User: The target is a DUF7734 domain-containing protein from Cyanobacterium.

Target sequence: MNNLLFKIEEYSKDNPQLVVVVQAQDNGQNLEIMTFRGFSSNLTGATEYDPDLPVLSSSGIILSVDLLQAPYNPVNPQYIQQNLTPAQFEANFLS

Starting nanobody, numbered sequentially along the chain: DVQLVESGGGLVQPGGSLRLSCAASGRTFSLNTMGWFRQAPGKEREFIGAILVSAGSAYYALSEKGRFTISRDNSKNTLYLQMNSLRPEDTAVYYCAAGGLFGGDESDEFAYWGQGTLVTVSS

Predicted complex (target, then binder):
């Protein structure tokens, strides 16, 4: 289990007005994950979603975290914070 | 250009379960989210939850207490609402909606609507 993604999910439960967008890499593939109210969705088109598997494997690497006002509008995203590194997110929003 | 048809409504006893279906047809490639709303007599239309068409997980209203589950079939053309432990206050017309955004929960944020299916919870 990827510990940072779990923390992001918990953060989103505590901040139910926010969408968290996560850019990650897992098994050589770039992933875009959205988290809202503790629920994460893989936006990278994984139509064969298996609910018994995590959205991000234990070896997956989170590259950046964006905080947005819900709802997420890809034409006009309402960023609160953009391109946070994992360290910046942990230091400023999880501490 | 998107048509939504709900089915599965009917009379059910308190404590019972019911699964609603929503069949989508037309130009479904433009859908972002699909979701469920309900409207009880004399009340405003109430958000239940929604799911990204491209993904398998749903999000729910803050007031939702875990009795309802949203899912879809592998074709992505059918949305389901599984309702368990039904109570008389769940009596409402249930609507399928589509064309919303991730994290959206307001009725005016969804572009397409079905005609609704009545669920009555009564002895």
């Amino acid at each position: 289990m990827n510990n940072l993604l779990f923390k992001i999910e918990e953060y989103s439960k505590d901040n139910p007005q926010l969408v968290v967008v996560v850019q990650a890499q897992d098994n050589g593939q770039n992933l875009e994950i959205m988290t809202f109210r503790g629920f994460s969705s893989n936006l990278t088109g994984a139509t064969e979603y298996d609910p018994d598997l995590p959205v991000l494997s234990s070896s997956g690497i989170i590259l950046s975290v964006d905080l947005l006002q819900a709802p997420y509008n890809p034409v006009n995203p309402q960023y609160i914070q953009q391109n946070l590194t994992p360290a910046q997110f942990e230091a400023n929003f999880l501490s | 250009d998107v048509q939504l048809v709900e089915s599965g409504g009917g009379l059910v006893q308190p404590g019972g379960s019911l699964r609603l279906s929503c069949a989508a047809s037309g130009r479904t490639f433009s859908l972002n989210t699909m979701g469920w709303f309900r409207q009880a007599p004399g009340k405003e239309r109430e958000f239940i939850g929604a799911i990204l068409v491209s993904a398998g997980s749903a999000y729910y209203a803050l007031s939702e207490k875990g009795r309802f589950t949203i899912s879809r079939d592998n074709s992505k053309n059918t949305l389901y609402l599984q309702m368990n432990s039904l109570r008389p206050e769940d009596t409402a017309v249930y609507y399928c909606a589509a064309g919303g955004l991730f994290g959206g929960d307001e009725s005016d944020e969804f572009a397409y609507w079905g005609q609704g299916t009545l669920v009555t919870v009564s002895s």

Expert: Every structure and binding outcome discussed here is computed, not measured.

User: What do L52G, G56L, F102I and E109I do to the nanobody?

Expert: The modelled interaction gets much weaker. In the parent, Phe102 of CDR3 rests against target Met34 and Phe36 and forms a backbone hydrogen bond with target Tyr72, while the other mutated residues only graze the surface. Losing that ring may matter, but the mutant cannot be placed reliably, so its contacts are unknown.

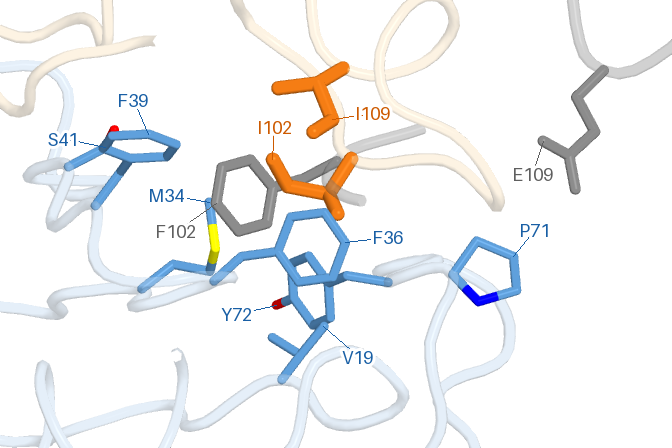
F102I and E109I near target Met34, Phe36, Pro71 and Tyr72, with old side chains gray, new ones orange and target residues blue. The close-ups each come from a single predicted structure, whose polar contacts are dashed; the text goes by what most predictions agree on, which may be fewer bonds.

User: How about A58T, G100P and D105E?

Expert: This mutant comes out ahead in the prediction and becomes the parent. Binder Glu105 keeps the salt bridge to target Arg37 with a longer side chain, while its Thr58 and Pro100 make little or no contact, as before. Elsewhere, binder Ala55, Ser57 and Phe102 gain packing against target Ser41, Phe39 and Leu43, respectively. The loops may settle better, though no single mutation can be credited.

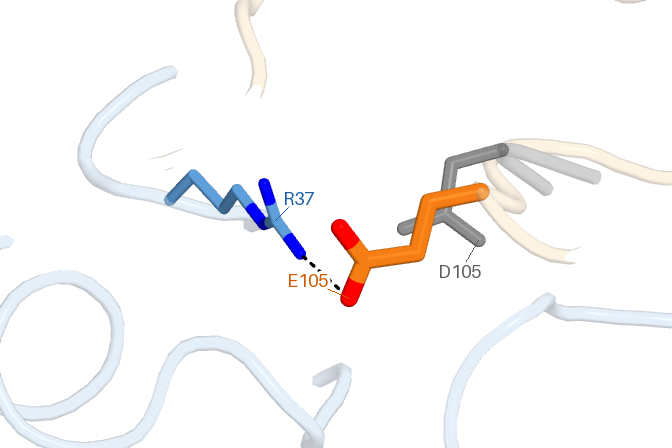
D105E beside target Arg37.

User: What happens with S54N, S57G, Y59F and E105N?

Expert: It is predicted to bind more weakly. The binder's neutral Asn105 gives up the salt bridge to target Arg37, and its Tyr60 loses a backbone hydrogen bond to the same residue. Binder Gly57 hardly reaches target Phe39, while the ring at 59 packs as before. New hydrogen bonds from binder Asn54 and Ala55 apparently fail to compensate.

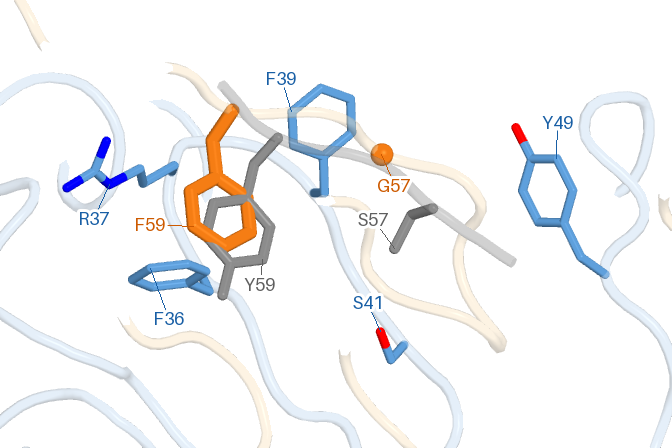
Y59F and S57G with target Phe36, Arg37 and Phe39.

User: And S57N, Y59F and L101E?

Expert: That combination comes out behind in the prediction. Binder Asn57 trades packing on target Phe39 for contacts with Ser41 and Tyr49, and binder Phe59 keeps target Phe36 but loses Arg37. Binder Glu101 stays against target Pro71 and Asn73, adding a hydrogen bond to the latter. Partly burying a charge in place of leucine may cost more than that bond returns.

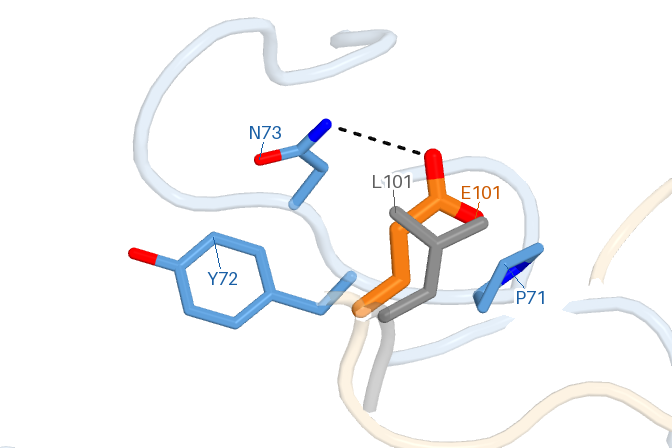
L101E near target Pro71, Tyr72 and Asn73.

User: What about Y59L, L101N, F102H and E105W?

Expert: Predicted binding is far weaker, and no dependable pose emerges. The parent's Phe102 sits among target Met34, Leu43, Tyr72 and Pro74, a largely nonpolar patch that probably suits histidine poorly. Tryptophan cannot keep the salt bridge to target Arg37, and two more packing residues change too, so the cause is unresolved.

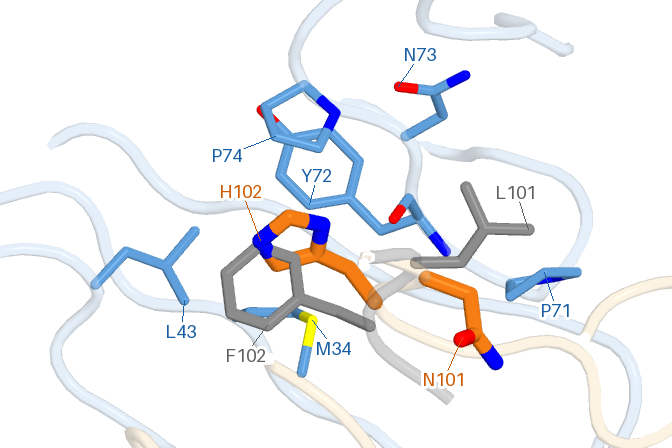
F102H and L101N laid onto the parent's pose, near target Met34, Leu43, Pro71 and Tyr72.

User: How does a mutant with S57H, F102I, G103M and E105W fare?

Expert: It falls far behind in the prediction, with no trustworthy placement. The binder again loses both the ring at 102 and the acid at 105. Its Gly103 also lies just beside target Phe36 and Pro71 in the parent, where a methionine might not fit.

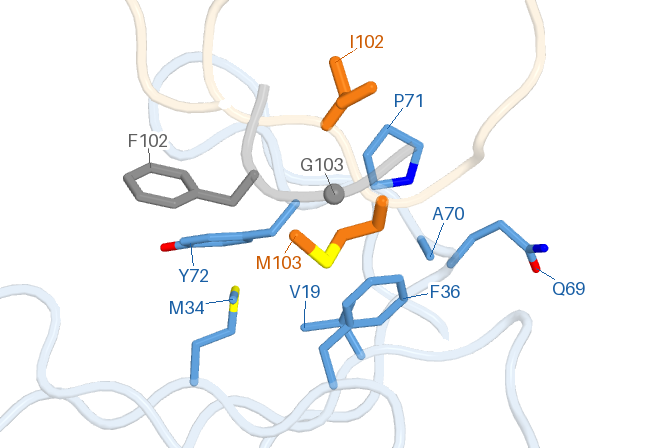
F102I and G103M overlaid on the parent's pose, with target Met34, Phe36, Pro71 and Tyr72.

User: What does S57N do alone?

Expert: The modelled interaction gets stronger, making this the new parent. Binder Asn57 lies against target Phe39 as serine did, while binder Ala55 exchanges packing on target Ser41 for a backbone hydrogen bond to Tyr49. The larger amide may adjust how CDR2 sits. This suggests that the earlier loss with S57N came from Y59F, L101E or the combination.

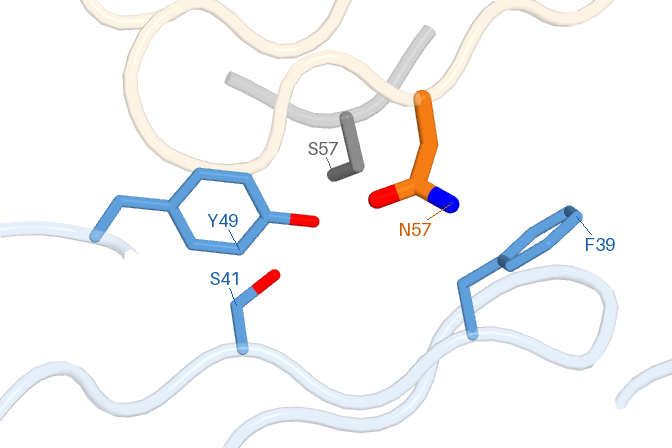
S57N with target Phe39, Ser41 and Tyr49.

User: What comes of S54K, F102Y and E105Y?

Expert: This mutant is predicted to bind more weakly. Binder Tyr102 preserves the phenylalanine's contacts, and position 54 loses only a faint touch on target Tyr49. Binder Tyr105 leans on target Phe36 and Arg37 but cannot pair with the arginine's charge, making the lost salt bridge the likeliest cause.

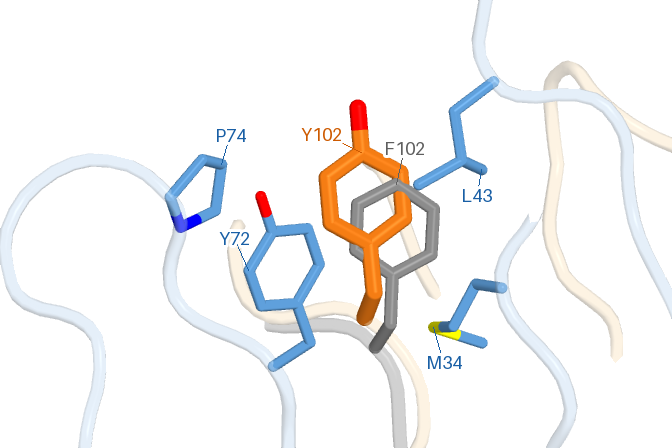
F102Y among target Met34, Leu43, Tyr72 and Pro74.

User: And S54K and F102Y with E106R and E109D?

Expert: These come out ahead in the prediction, and all four carry forward. Binder Tyr102 again holds the nonpolar patch, this time with Glu105 retained. Binder Asp109 packs against target Pro71 as glutamate did, and binder Arg106 now brushes that proline. In CDR2, Lys54 stays peripheral, Leu52 gains packing on target Phe39, and Ala55 and Asn57 engage target Ser41. The result casts further suspicion on E105Y without isolating the source of the gain.

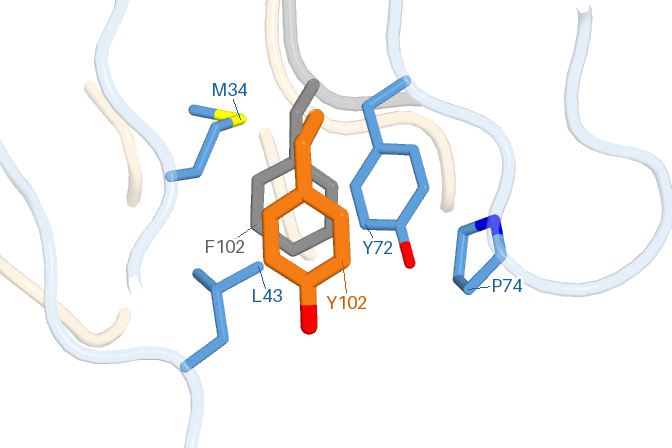
F102Y beside target Met34, Leu43, Tyr72 and Pro74.

User: What if Y102M accompanies the reversions N57S, R106E and D109E?

Expert: The modelled interaction gets far weaker. Binder Met102 reaches the same partners as tyrosine, and Ser57 keeps its hydrogen bond to target Ser41, but binder Leu52 leaves target Phe39. These modest shifts hardly explain so large a drop. A flexible methionine may fill the patch less well than a flat ring, and the reversions could contribute.

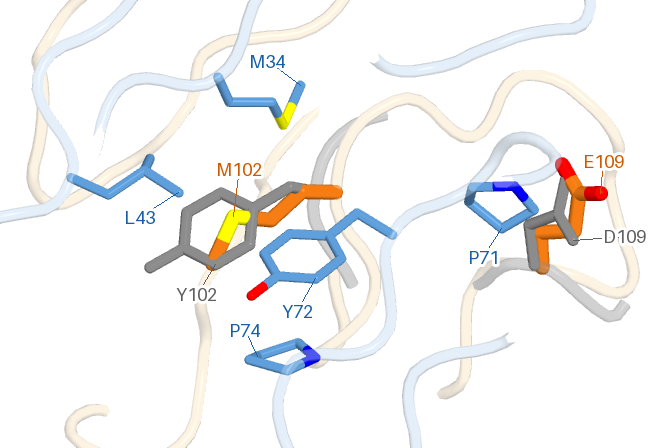
Y102M and D109E near target Met34, Leu43, Pro71 and Tyr72.

User: What is the effect of L52Y?

Expert: It comes out behind in the prediction. Leucine contacts target Met34 and Phe39, whereas tyrosine contacts Met34 and Ser41. Binder Asn57 and Tyr59 also lose their packing on target Phe39, so the bulkier residue seems to disturb its neighbours' fit.

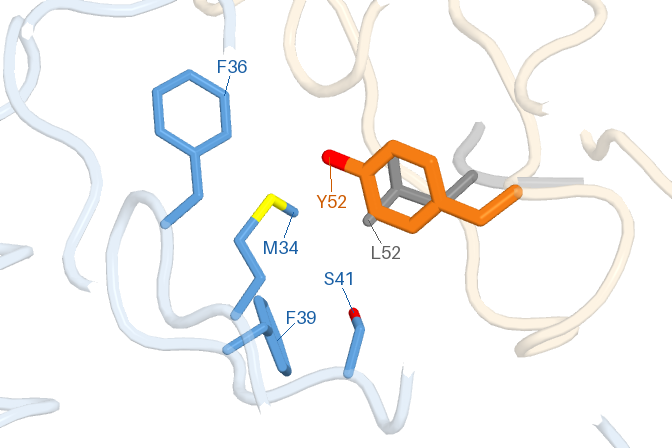
L52Y with target Met34, Phe36, Phe39 and Ser41.

User: How do L52F, A55P, G103D and R106L turn out?

Expert: The mutant is predicted to bind much more weakly, and its position on the target is uncertain. Phenylalanine may crowd the leucine's site by target Phe39, proline restricts the backbone where alanine meets target Ser41, and aspartate puts a charge near target Phe36 and Pro71. Any of these could be responsible.

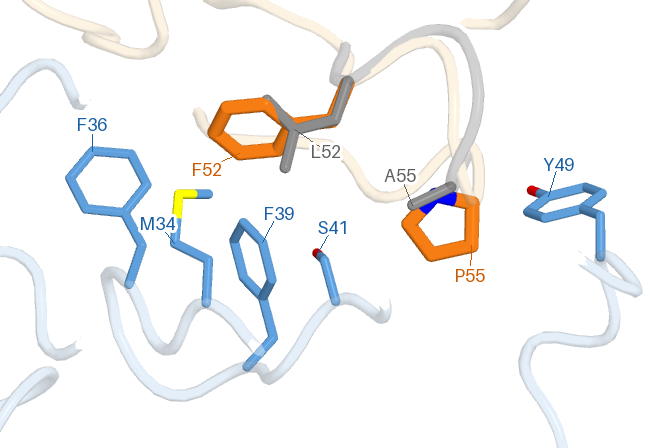
L52F and A55P laid onto the parent's pose, near target Met34, Phe39 and Ser41.

User: What about L31I, G99S and D108S?

Expert: The prediction is about level, so the parent stays. None of these binder positions makes lasting contact before or after mutation, which probably explains the tolerance.

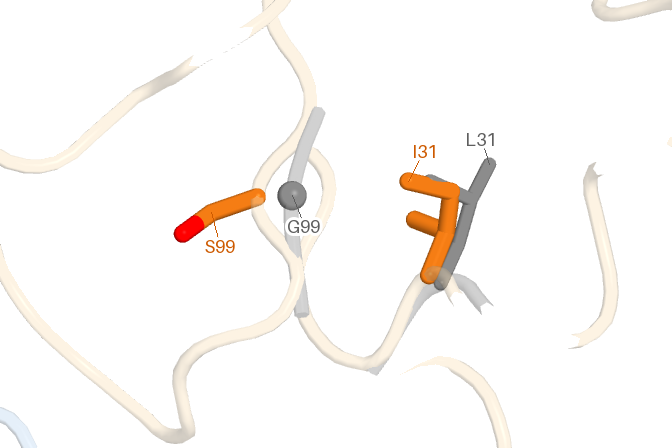
L31I and G99S, with no target residue close enough to draw.

User: And V53W?

Expert: Predicted binding is essentially unchanged, and the mutation is not kept. Neither valine nor tryptophan engages the target steadily, so the added bulk finds no partner. Binder Ala55 loses its packing on target Ser41 at no evident cost.

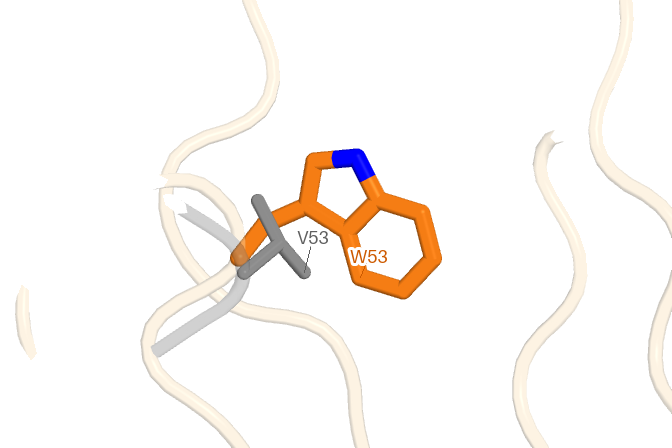
V53W, with no target residue near enough to show.

User: What do K54S, Y102M and D109M do?

Expert: They put the mutant far behind in the prediction. Both methionines keep their predecessors' contacts, and binder Ser54 merely skims target Thr47 instead of Tyr49. As in the other Y102M mutant, binder Leu52 loses target Phe39. The repetition points toward a preference for a ring at 102, although the acid at 109 disappears here too.

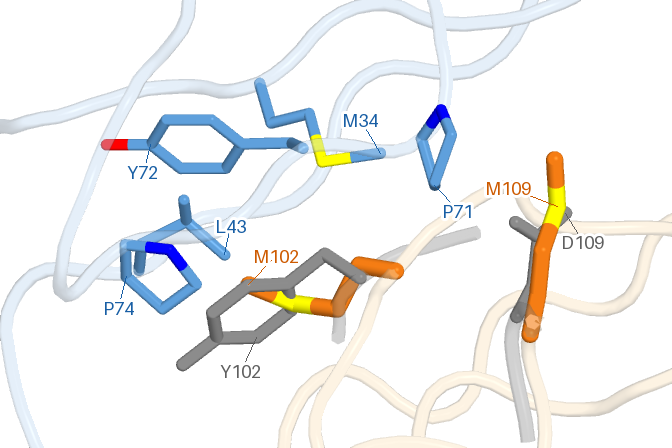
Y102M and D109M with target Met34, Leu43, Pro71 and Tyr72.

User: How does L101R compare with the parent?

Expert: The modelled interaction gets weaker. Arginine lies against target Pro71 and Asn73 just as leucine does, so the contacts alone give no explanation. Since the mutant carrying glutamate here also lost ground, a nonpolar side chain may suit this spot better than either charge.

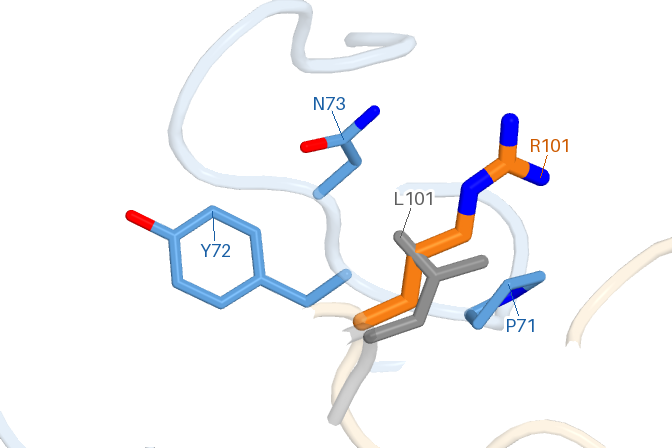
L101R beside target Pro71, Tyr72 and Asn73.

User: What happens with G56A, G103K and D109V?

Expert: Binding is predicted to be much weaker, with no reliable pose to inspect. The parent's Gly56 grazes target Tyr49, and its Gly103 and Asp109 adjoin target Pro71. The glycines may allow close approach or backbone turns that other residues resist, but their effects cannot be separated from losing the acid.

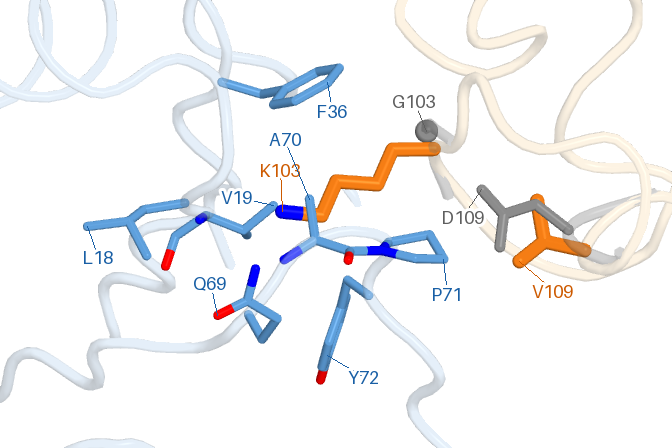
G103K and D109V overlaid on the parent's pose, near target Phe36, Ala70 and Pro71.

User: What about K54W, G56Q and D109F?

Expert: This mutant comes out far behind in the prediction. Binder Trp54 and Gln56 gain packing on target Leu43 and Tyr49, respectively, and binder Phe109 keeps target Pro71, while binder Ala55 loses target Ser41. The contacts do not account for the drop, though every mutant that replaces the binder's Gly56 or removes its acid at 109 fares badly.

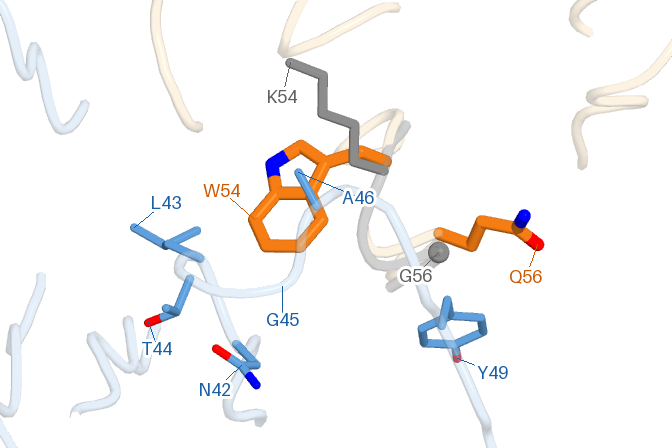
K54W and G56Q near target Asn42, Leu43 and Tyr49.

User: Which design is best overall, and what does this target want from a binder?

Expert: The best carries S54K, S57N, A58T, G100P, F102Y, D105E, E106R and E109D. It is predicted to bind far more tightly than the starting nanobody, with moderate confidence in the modelled interface.

Its sequence: DVQLVESGGGLVQPGGSLRLSCAASGRTFSLNTMGWFRQAPGKEREFIGAILVKAGNTYYALSEKGRFTISRDNSKNTLYLQMNSLRPEDTAVYYCAAGPLYGGERSDDFAYWGQGTLVTVSS

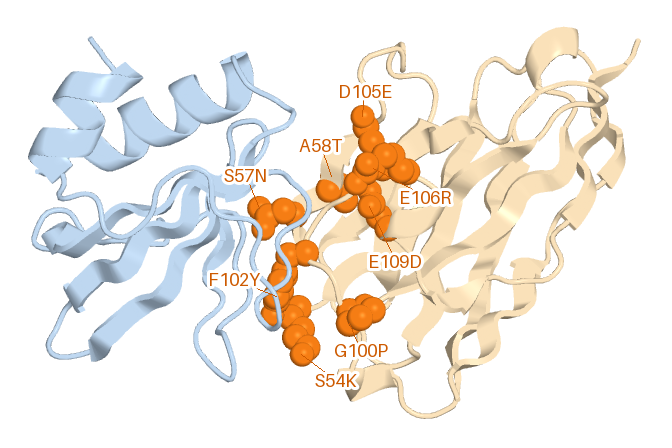
The whole final complex, with the target pale blue, the binder pale orange and side chains that differ from the start as orange spheres.

In CDR3, the predictions favor tyrosine or phenylalanine at 102, set among target Met34, Leu43, Tyr72 and Pro74 with a backbone hydrogen bond to Tyr72. They also favor an acid at 105 to pair with target Arg37, leucine at 101 against target Pro71 and Asn73, and probably an acid at 109.

In CDR2, they favor Leu52, Asn57 and Tyr59 gathered around target Phe39, with the asparagine hydrogen bonding to target Ser41. The binder's framework adds Tyr60, whose backbone bonds to target Arg37, and Leu62, which rests on target Pro16; neither is varied in these mutants.

Single mutations argue against tyrosine at binder position 52 and arginine at 101. Less directly, because those changes come in groups, the predictions favor keeping the binder's Gly56 and Gly103 and avoiding isoleucine, histidine or methionine at 102 and uncharged residues at 105 or 109.